# Side-chain swaps in a nanobody against a bacterial regulator of ribonuclease activity B domain-containing protein

Target sequence: MEFPNDADGDALKRMAQSGFDFTKESDVDFNIDFDHWPVSEAEYKYIKGLYPDCKFYESEGNGYACFQMRGLVTYKFVTSIQKMVSDEVRKVGGICESWGVLQG

Starting nanobody and first template, numbered sequentially: QVQLQESGGGLVQAGGSLRLSCAASGSISLILKAGWYRQAPGKQRELLASITSEGRTNYADSVKDRFTISRDNAKNTVYLQINSLKPEDTAVYYCNSLVRDAYGSRGDYWGQGTQVTVSS

Computed backbone of the complex, before any changes:
């Protein structure tokens, strides 16, 4: 498997080493982190408007939104979605720079 | 496992400066958002500064002209430069980091804190 030497490529490489089946579509979690917390009601509604089924999670001092997209787990898929989401959510202080998938 | 370790605290006279460091170790792919908090005895923990992976910073109004957050991604380290220190800055300083680990998982981690004591 040839993947770029970056965080996304390294994760994919480890998935390949663990026997992940890249030929099957997966539900991929994408996380939106915020440069501030809590988000305002308007900001919450903005995110929910873009990703209606997203869920908001809270930890001490921070929070994030998580939504799923189904697709083949490729470098282009995960990096393109992270970029697209980041461009959409930056106006509310958001950034999408992590993802995850469980298969098995 | 990811662990955060603060350093750089200590006793300093009013008007002085310290540079706090938060070194992340373990199976780390990327430090996402990181921040510095402090907690004085009898008070709630307060956010002082945060920095995103893209370098966007935010500061509490009480410190924004004296404190500077920065990061060195190659060393997985986040810094807080604290200048013009006052006795009311005396507190335990904690770092917090959102981390994408080597297996892709997102985690929220805290250090154990470093004491800063500002004498008059």
């Amino acid at each position: 498997m040839e993947f770029p030497n970056d965080a996304d490529g390294d994760a994919l490489k480890r998935m390949a080493q663990s026997g992940f089946d890249f030929t099957k579509e997966s539900d991929v979690d994408f996380n939106i982190d915020f440069d501030h917390w809590p988000v305002s009601e308007a900001e919450y509604k903005y995110i929910k408007g873009l990703y209606p089924d997203c869920k908001f999670y809270e930890s001490e001092g921070n929070g994030y939104a998580c939504f799923q997209m189904r697709g083949l787990v490729t470098y282009k898929f995960v990096t393109s979605i992270q970029k697209m989401v980041s461009d959409e959510v930056r106006k509310v202080g958001g950034i999408c720079e992590s993802w995850g998938v469980l298969q098995g | 496992q990811v662990q955060l370790q603060e350093s750089g605290g200590g006793l300093v006279q009013a008007g002085g400066s310290l540079r706090l460091s938060c070194a992340a170790s373990g199976s780390i792919s990327l430090i996402l958002k990181a921040g510095w908090y402090r907690q004085a005895p009898g008070k709630q923990r307060e956010l002082l500064a945060s920095i995103t992976s893209e370098g966007r910073t935010n500061y509490a109004d009480s410190v924004k002209d004296r404190f500077t957050i920065s990061r060195d991604n190659a060393k997985n380290t986040v810094y807080l430069q604290i200048n013009s220190l006052k006795p009311e800055d005396t507190a335990v300083y904690y770092c917090n980091s959102l981390v994408r680990d080597a297996y892709g998982s997102r985690g929220d981690y805290w250090g154990q804190g470093t004491q800063v004591t500002v004498s008059s």

All structures and binding effects were predicted by computation, and none was measured.

## L98F/R106K/D108Y

The CDR3 mutant L98F/R106K/D108Y was strongly disfavored by the calculation. In the template, Arg106 formed a salt bridge with target Asp33 and lay against target Asn31 and Tyr64, Asp108 hydrogen-bonded to target Ser59, and Leu98 only grazed the surface. The mutant could not be placed reliably, so its contacts and the responsible swap remained unknown.

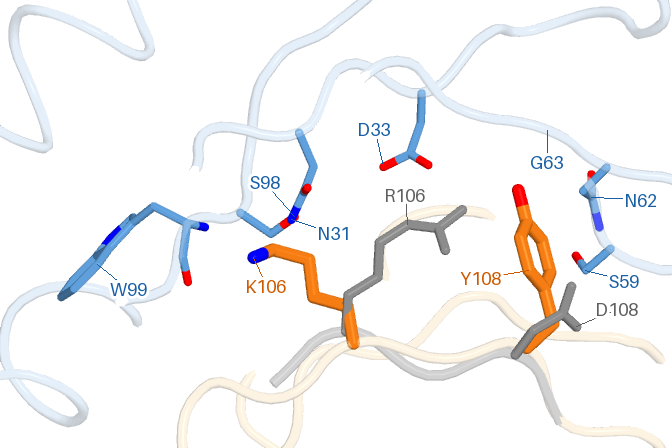
R106K and D108Y overlaid on the template pose, with old side chains gray, new ones orange, and target Asn31, Asp33 and Ser59 blue. Here and below, any dashes link polar atoms that lie close in one sampled model; a bond that most other predictions lack is treated as absent in the text.

## G104A

Predicted affinity increased greatly with G104A, which entered the template. Gly104 in CDR3 had scarcely reached target Trp99, whereas alanine packed against this strand residue and formed a backbone-to-backbone hydrogen bond with it. The methyl group probably both added contact and restrained the loop. Nearby, binder Arg100 gained a hydrogen bond to the target Ala7 backbone.

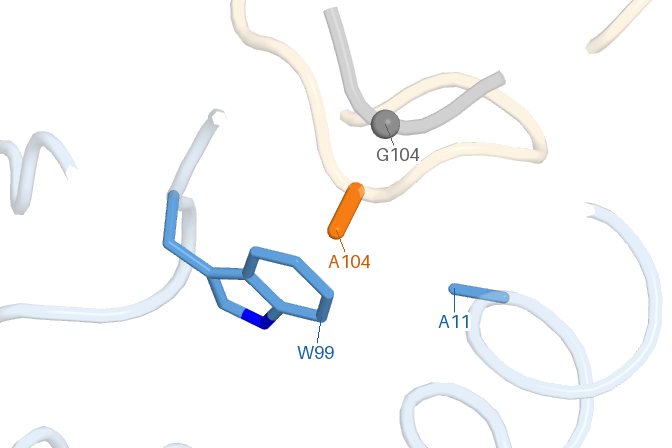
G104A beside target Ala11 and Trp99.

## N96T

N96T made predicted binding much weaker. Binder Asn96 had hydrogen-bonded to target Asn62, but threonine held no steady contact, and binder Leu98 also lost its packing on that residue. The shorter, branched side chain probably could not reach as far as the amide.

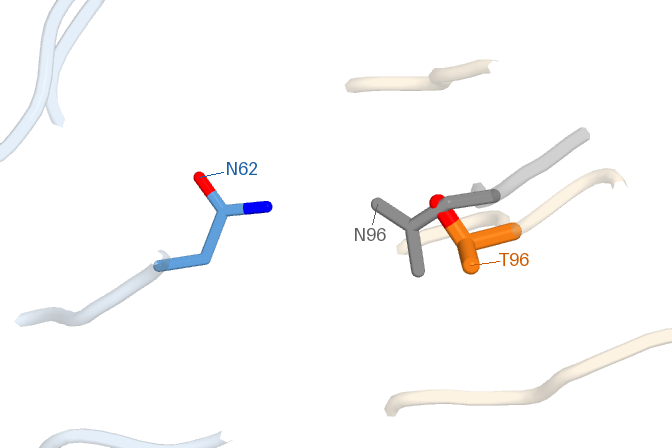
N96T with target Asn62.

## K33R

Predicted affinity was far lower for K33R. Lys33 in CDR1 had packed against target Asp35 and hydrogen-bonded to target Asn62 and the Phe34 backbone. Arginine kept only the backbone bond, and the salt bridge from binder Arg45 to target Glu60 disappeared. With charge conserved, the bulkier guanidinium group was the likely problem.

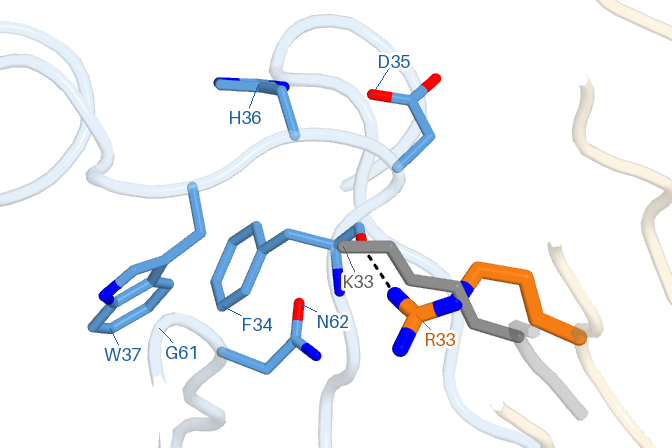
K33R near target Phe34, Asp35 and Asn62.

## L98D/Y103I

L98D/Y103I sharply decreased predicted affinity. Leu98 had rested on target Asp33 and Asn62; aspartate hydrogen-bonded to target Ser98 but brought a like charge near Asp33. Tyr103 had packed on target Arg14 and Met15 and hydrogen-bonded to Ser18, whereas isoleucine met target Gln103 in a shifted pose. Either repulsion or loss of the helix contacts could have been responsible.

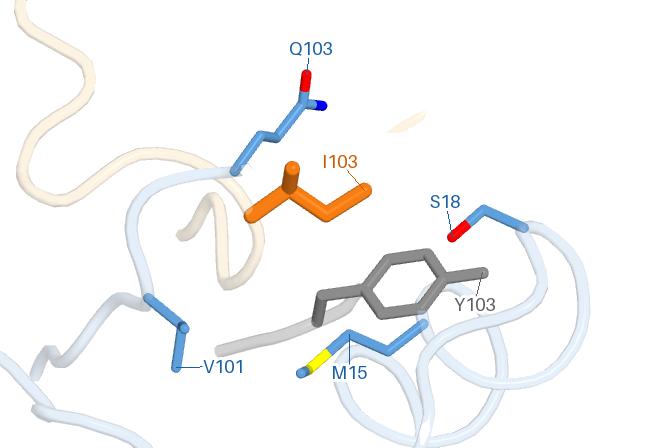
Y103I near target Met15, Ser18 and Gln103, with the template overlaid on the new pose.

## L32N

The calculation strongly disfavored L32N. Leu32 in CDR1 had packed against target Glu97, which asparagine only brushed. The pose shifted, and binder Asn96 lost its bond to target Asn62, suggesting that the nonpolar leucine helped seat the nanobody.

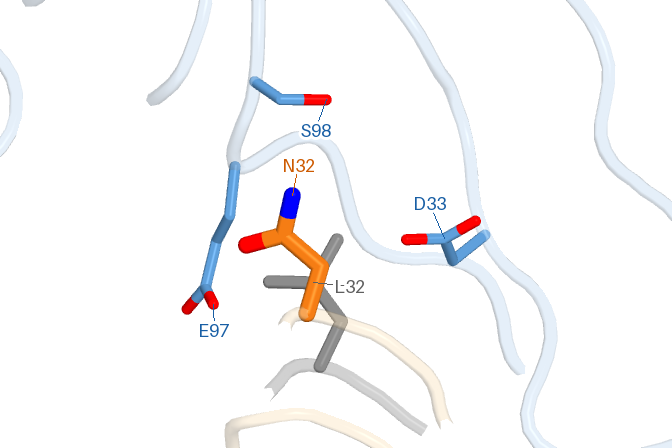
L32N with target Asp33, Glu97 and Ser98.

## K33T/T52A/Y103D

Predicted binding was much weaker for K33T/T52A/Y103D. The swaps removed the hydrogen-bonding lysine, the threonine lying against target Asp35, and the ring covering target Arg14 and Met15. No dependable pose emerged, and the three effects could not be separated.

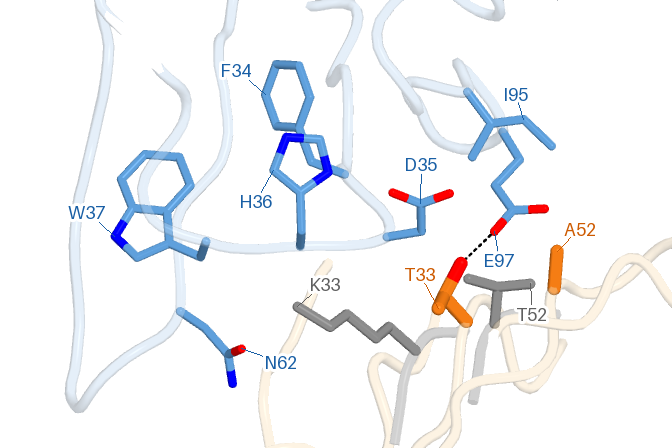
K33T and T52A near target Phe34, Asp35 and Asn62.

## A34G/N58R/Y103F

A34G/N58R/Y103F was favored by the calculation and became the template. Arg58 in CDR2 retained the hydrogen bond to the target Asp35 backbone, adding a salt bridge to that residue and packing on it and target His36. Phe103 still covered target Arg14 and Met15 but lacked the hydroxyl that had bonded to Ser18. Binder position 34 made no steady contact before or after. No single swap could be credited.

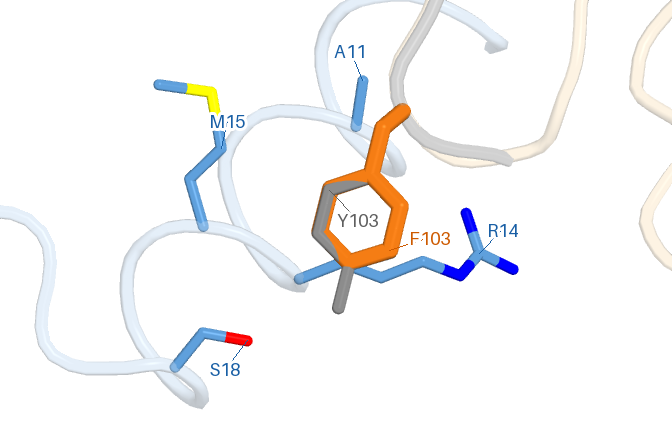
Y103F beside target Ala11, Arg14, Met15 and Ser18.

## R56Q

R56Q left predicted affinity about the same and was not retained. Arg56 in CDR2 had packed and formed a salt bridge with target Asp35, which glutamine hardly touched. That ion pair appeared dispensable, perhaps because binder Lys33 and Arg58 also lay against this aspartate.

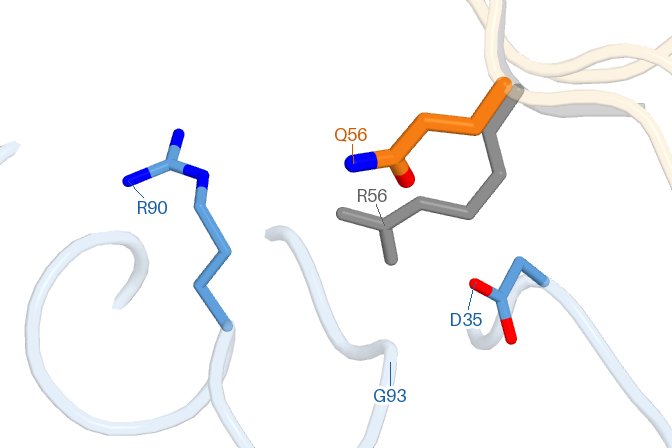
R56Q with target Asp35, Arg90 and Gly93.

## A102L/F103L/D108N

Predicted binding was essentially unchanged by A102L/F103L/D108N, so the template stood. Both leucines packed on target Arg14, but position 102 lost its backbone hydrogen bond to it, and position 103 no longer reached target Met15. Asn108 kept the bond to target Ser59 and added bonds to its backbone and to target Asn62. Gains and losses may have cancelled.

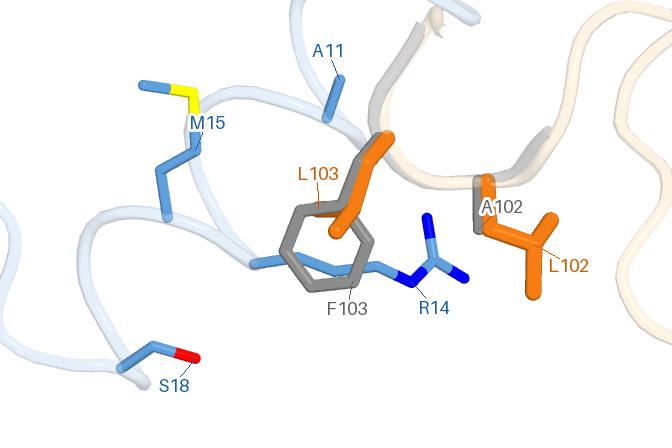
A102L and F103L near target Arg14 and Met15.

## S53T/A102K

The calculation was indifferent to S53T/A102K, and neither swap was kept. Thr53 preserved serine's hydrogen bond to target Glu97 and added packing. Lys102 placed a positive charge near target Arg14 yet maintained the packing and backbone hydrogen bond, suggesting a contact tolerant of different side chains.

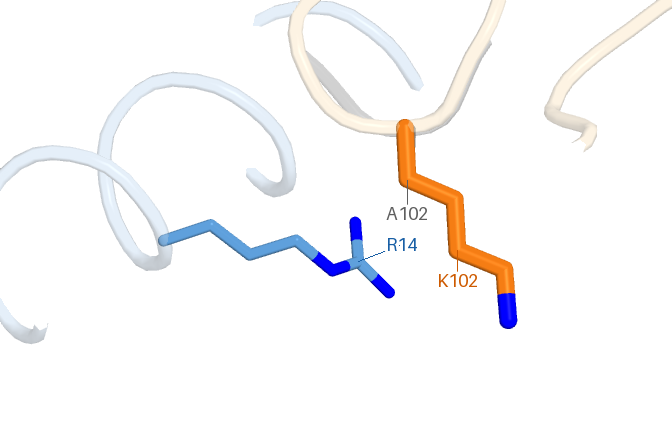
A102K beside target Arg14.

## R56K/R58N

R56K/R58N roughly matched the template in predicted affinity and was set aside. Lys56 reproduced arginine's packing and salt bridge with target Asp35, while Asn58 kept only the bond to that residue's backbone. The extra contacts of binder Arg58 therefore seemed to contribute little.

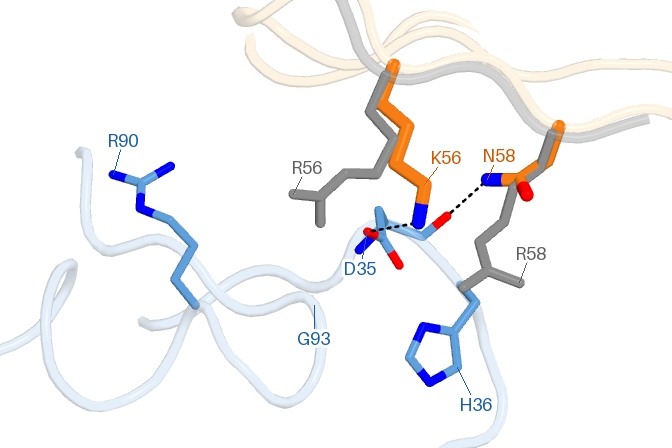
R56K and R58N near target Asp35 and His36.

## E54Q/R106W

With E54Q/R106W, predicted affinity decreased steeply. Two salt bridges were lost, from Glu54 to target Arg90 and from Arg106 to target Asp33. The nanobody adopted a different pose, with Gln54 against target Ala7 and Glu97, and Trp106 against target Asp29 and Cys66. One or both ion pairs may have set the original orientation, although tryptophan's bulk could also have disrupted it.

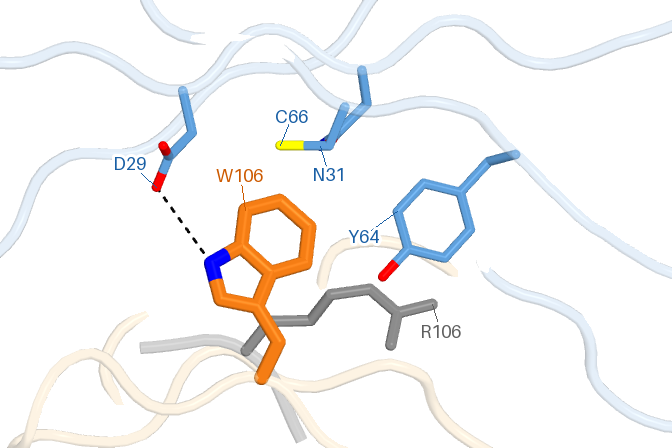
R106W among target Asp29, Asn31, Tyr64 and Cys66, with the template overlaid on the new pose.

## L98V/A102I

Predicted binding was stronger for L98V/A102I, and both swaps were carried forward. Val98 packed on target Asn62 as leucine had, and Ile102 preserved alanine's packing and backbone bond with target Arg14. Framework Tyr37 gained packing on target Gly61. The β-branched residues may have steadied CDR3, but the largely unchanged contacts did not explain the gain.

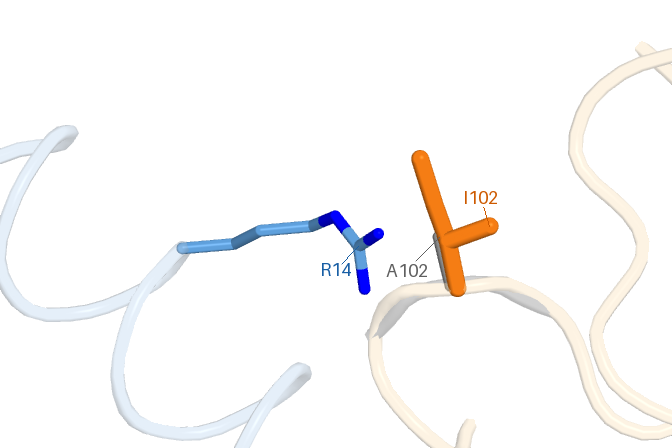
A102I beside target Arg14.

## R58N/I102L

R58N/I102L had no appreciable effect on predicted affinity, leaving the template in place. Arg58, which here only packed on target Asp35 and His36, gave way to an asparagine bonded to the Asp35 backbone. Leu102 made the same contacts with target Arg14 as isoleucine, consistent with tolerance at both binder positions.

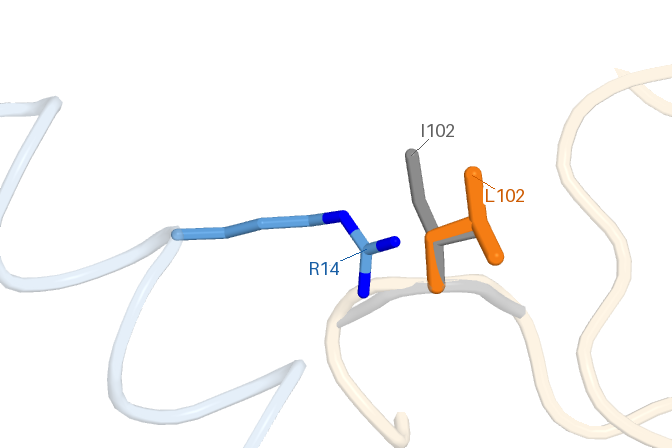
I102L beside target Arg14.

## N96Q/F103I/R106N

N96Q/F103I/R106N was heavily disfavored by the calculation. It lengthened the amide side chain bonded to target Asn62, replaced the ring on target Arg14, and removed the charge paired with target Asp33. Without a trustworthy pose, the loss could not be traced to any one swap.

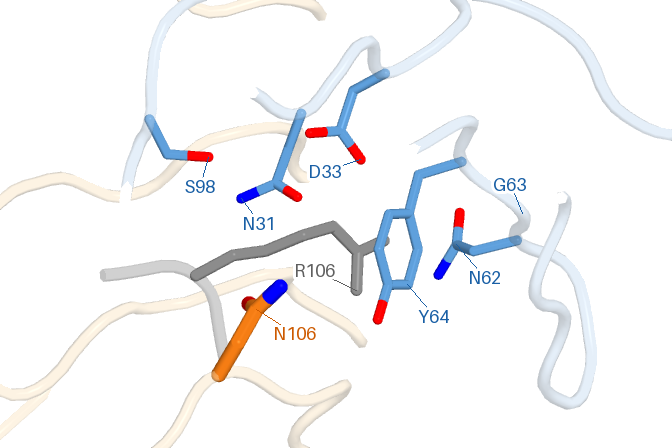
R106N overlaid on the template pose, near target Asn31, Asp33 and Tyr64.

## A34G/N58R/L98V/A102I/Y103F/G104A

The best design combined these six swaps and had far higher predicted affinity than the starting nanobody.

Final sequence: QVQLQESGGGLVQAGGSLRLSCAASGSISLILKGGWYRQAPGKQRELLASITSEGRTRYADSVKDRFTISRDNAKNTVYLQINSLKPEDTAVYYCNSVVRDIFASRGDYWGQGTQVTVSS

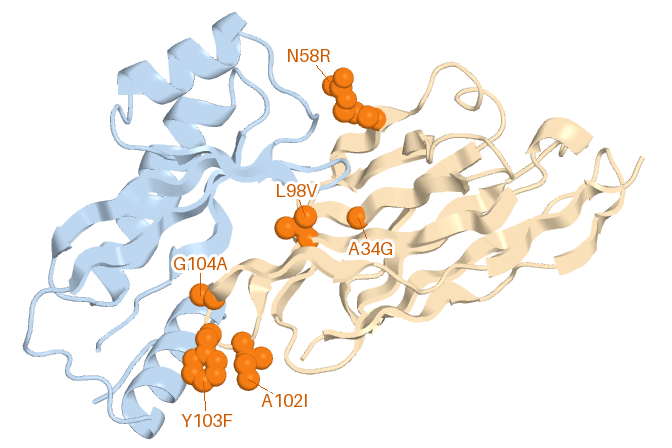
The final complex, with the target pale blue, the nanobody pale orange, and side chains differing from the start as orange spheres.

Single swaps gave the clearest picture of what this target wanted. In the binder, the predictions favored alanine over glycine at 104 against target Trp99, nonpolar leucine at 32 against target Glu97, and lysine at 33 and asparagine at 96 as hydrogen-bond partners for target Asn62.

Combined swaps suggested, less firmly, keeping Arg106 opposite target Asp33, Glu54 opposite target Arg90, an aliphatic residue at 98, and an aromatic residue or leucine at 103 against target Arg14. Val98 and Ile102 were favored as a pair, while binder positions 53, 56, 58 and 102 accepted alternatives.

The predictions argued against even the seemingly mild swaps K33R and N96T, against a polar amide at 32, and, tentatively, against placing a negative charge beside target Asp33.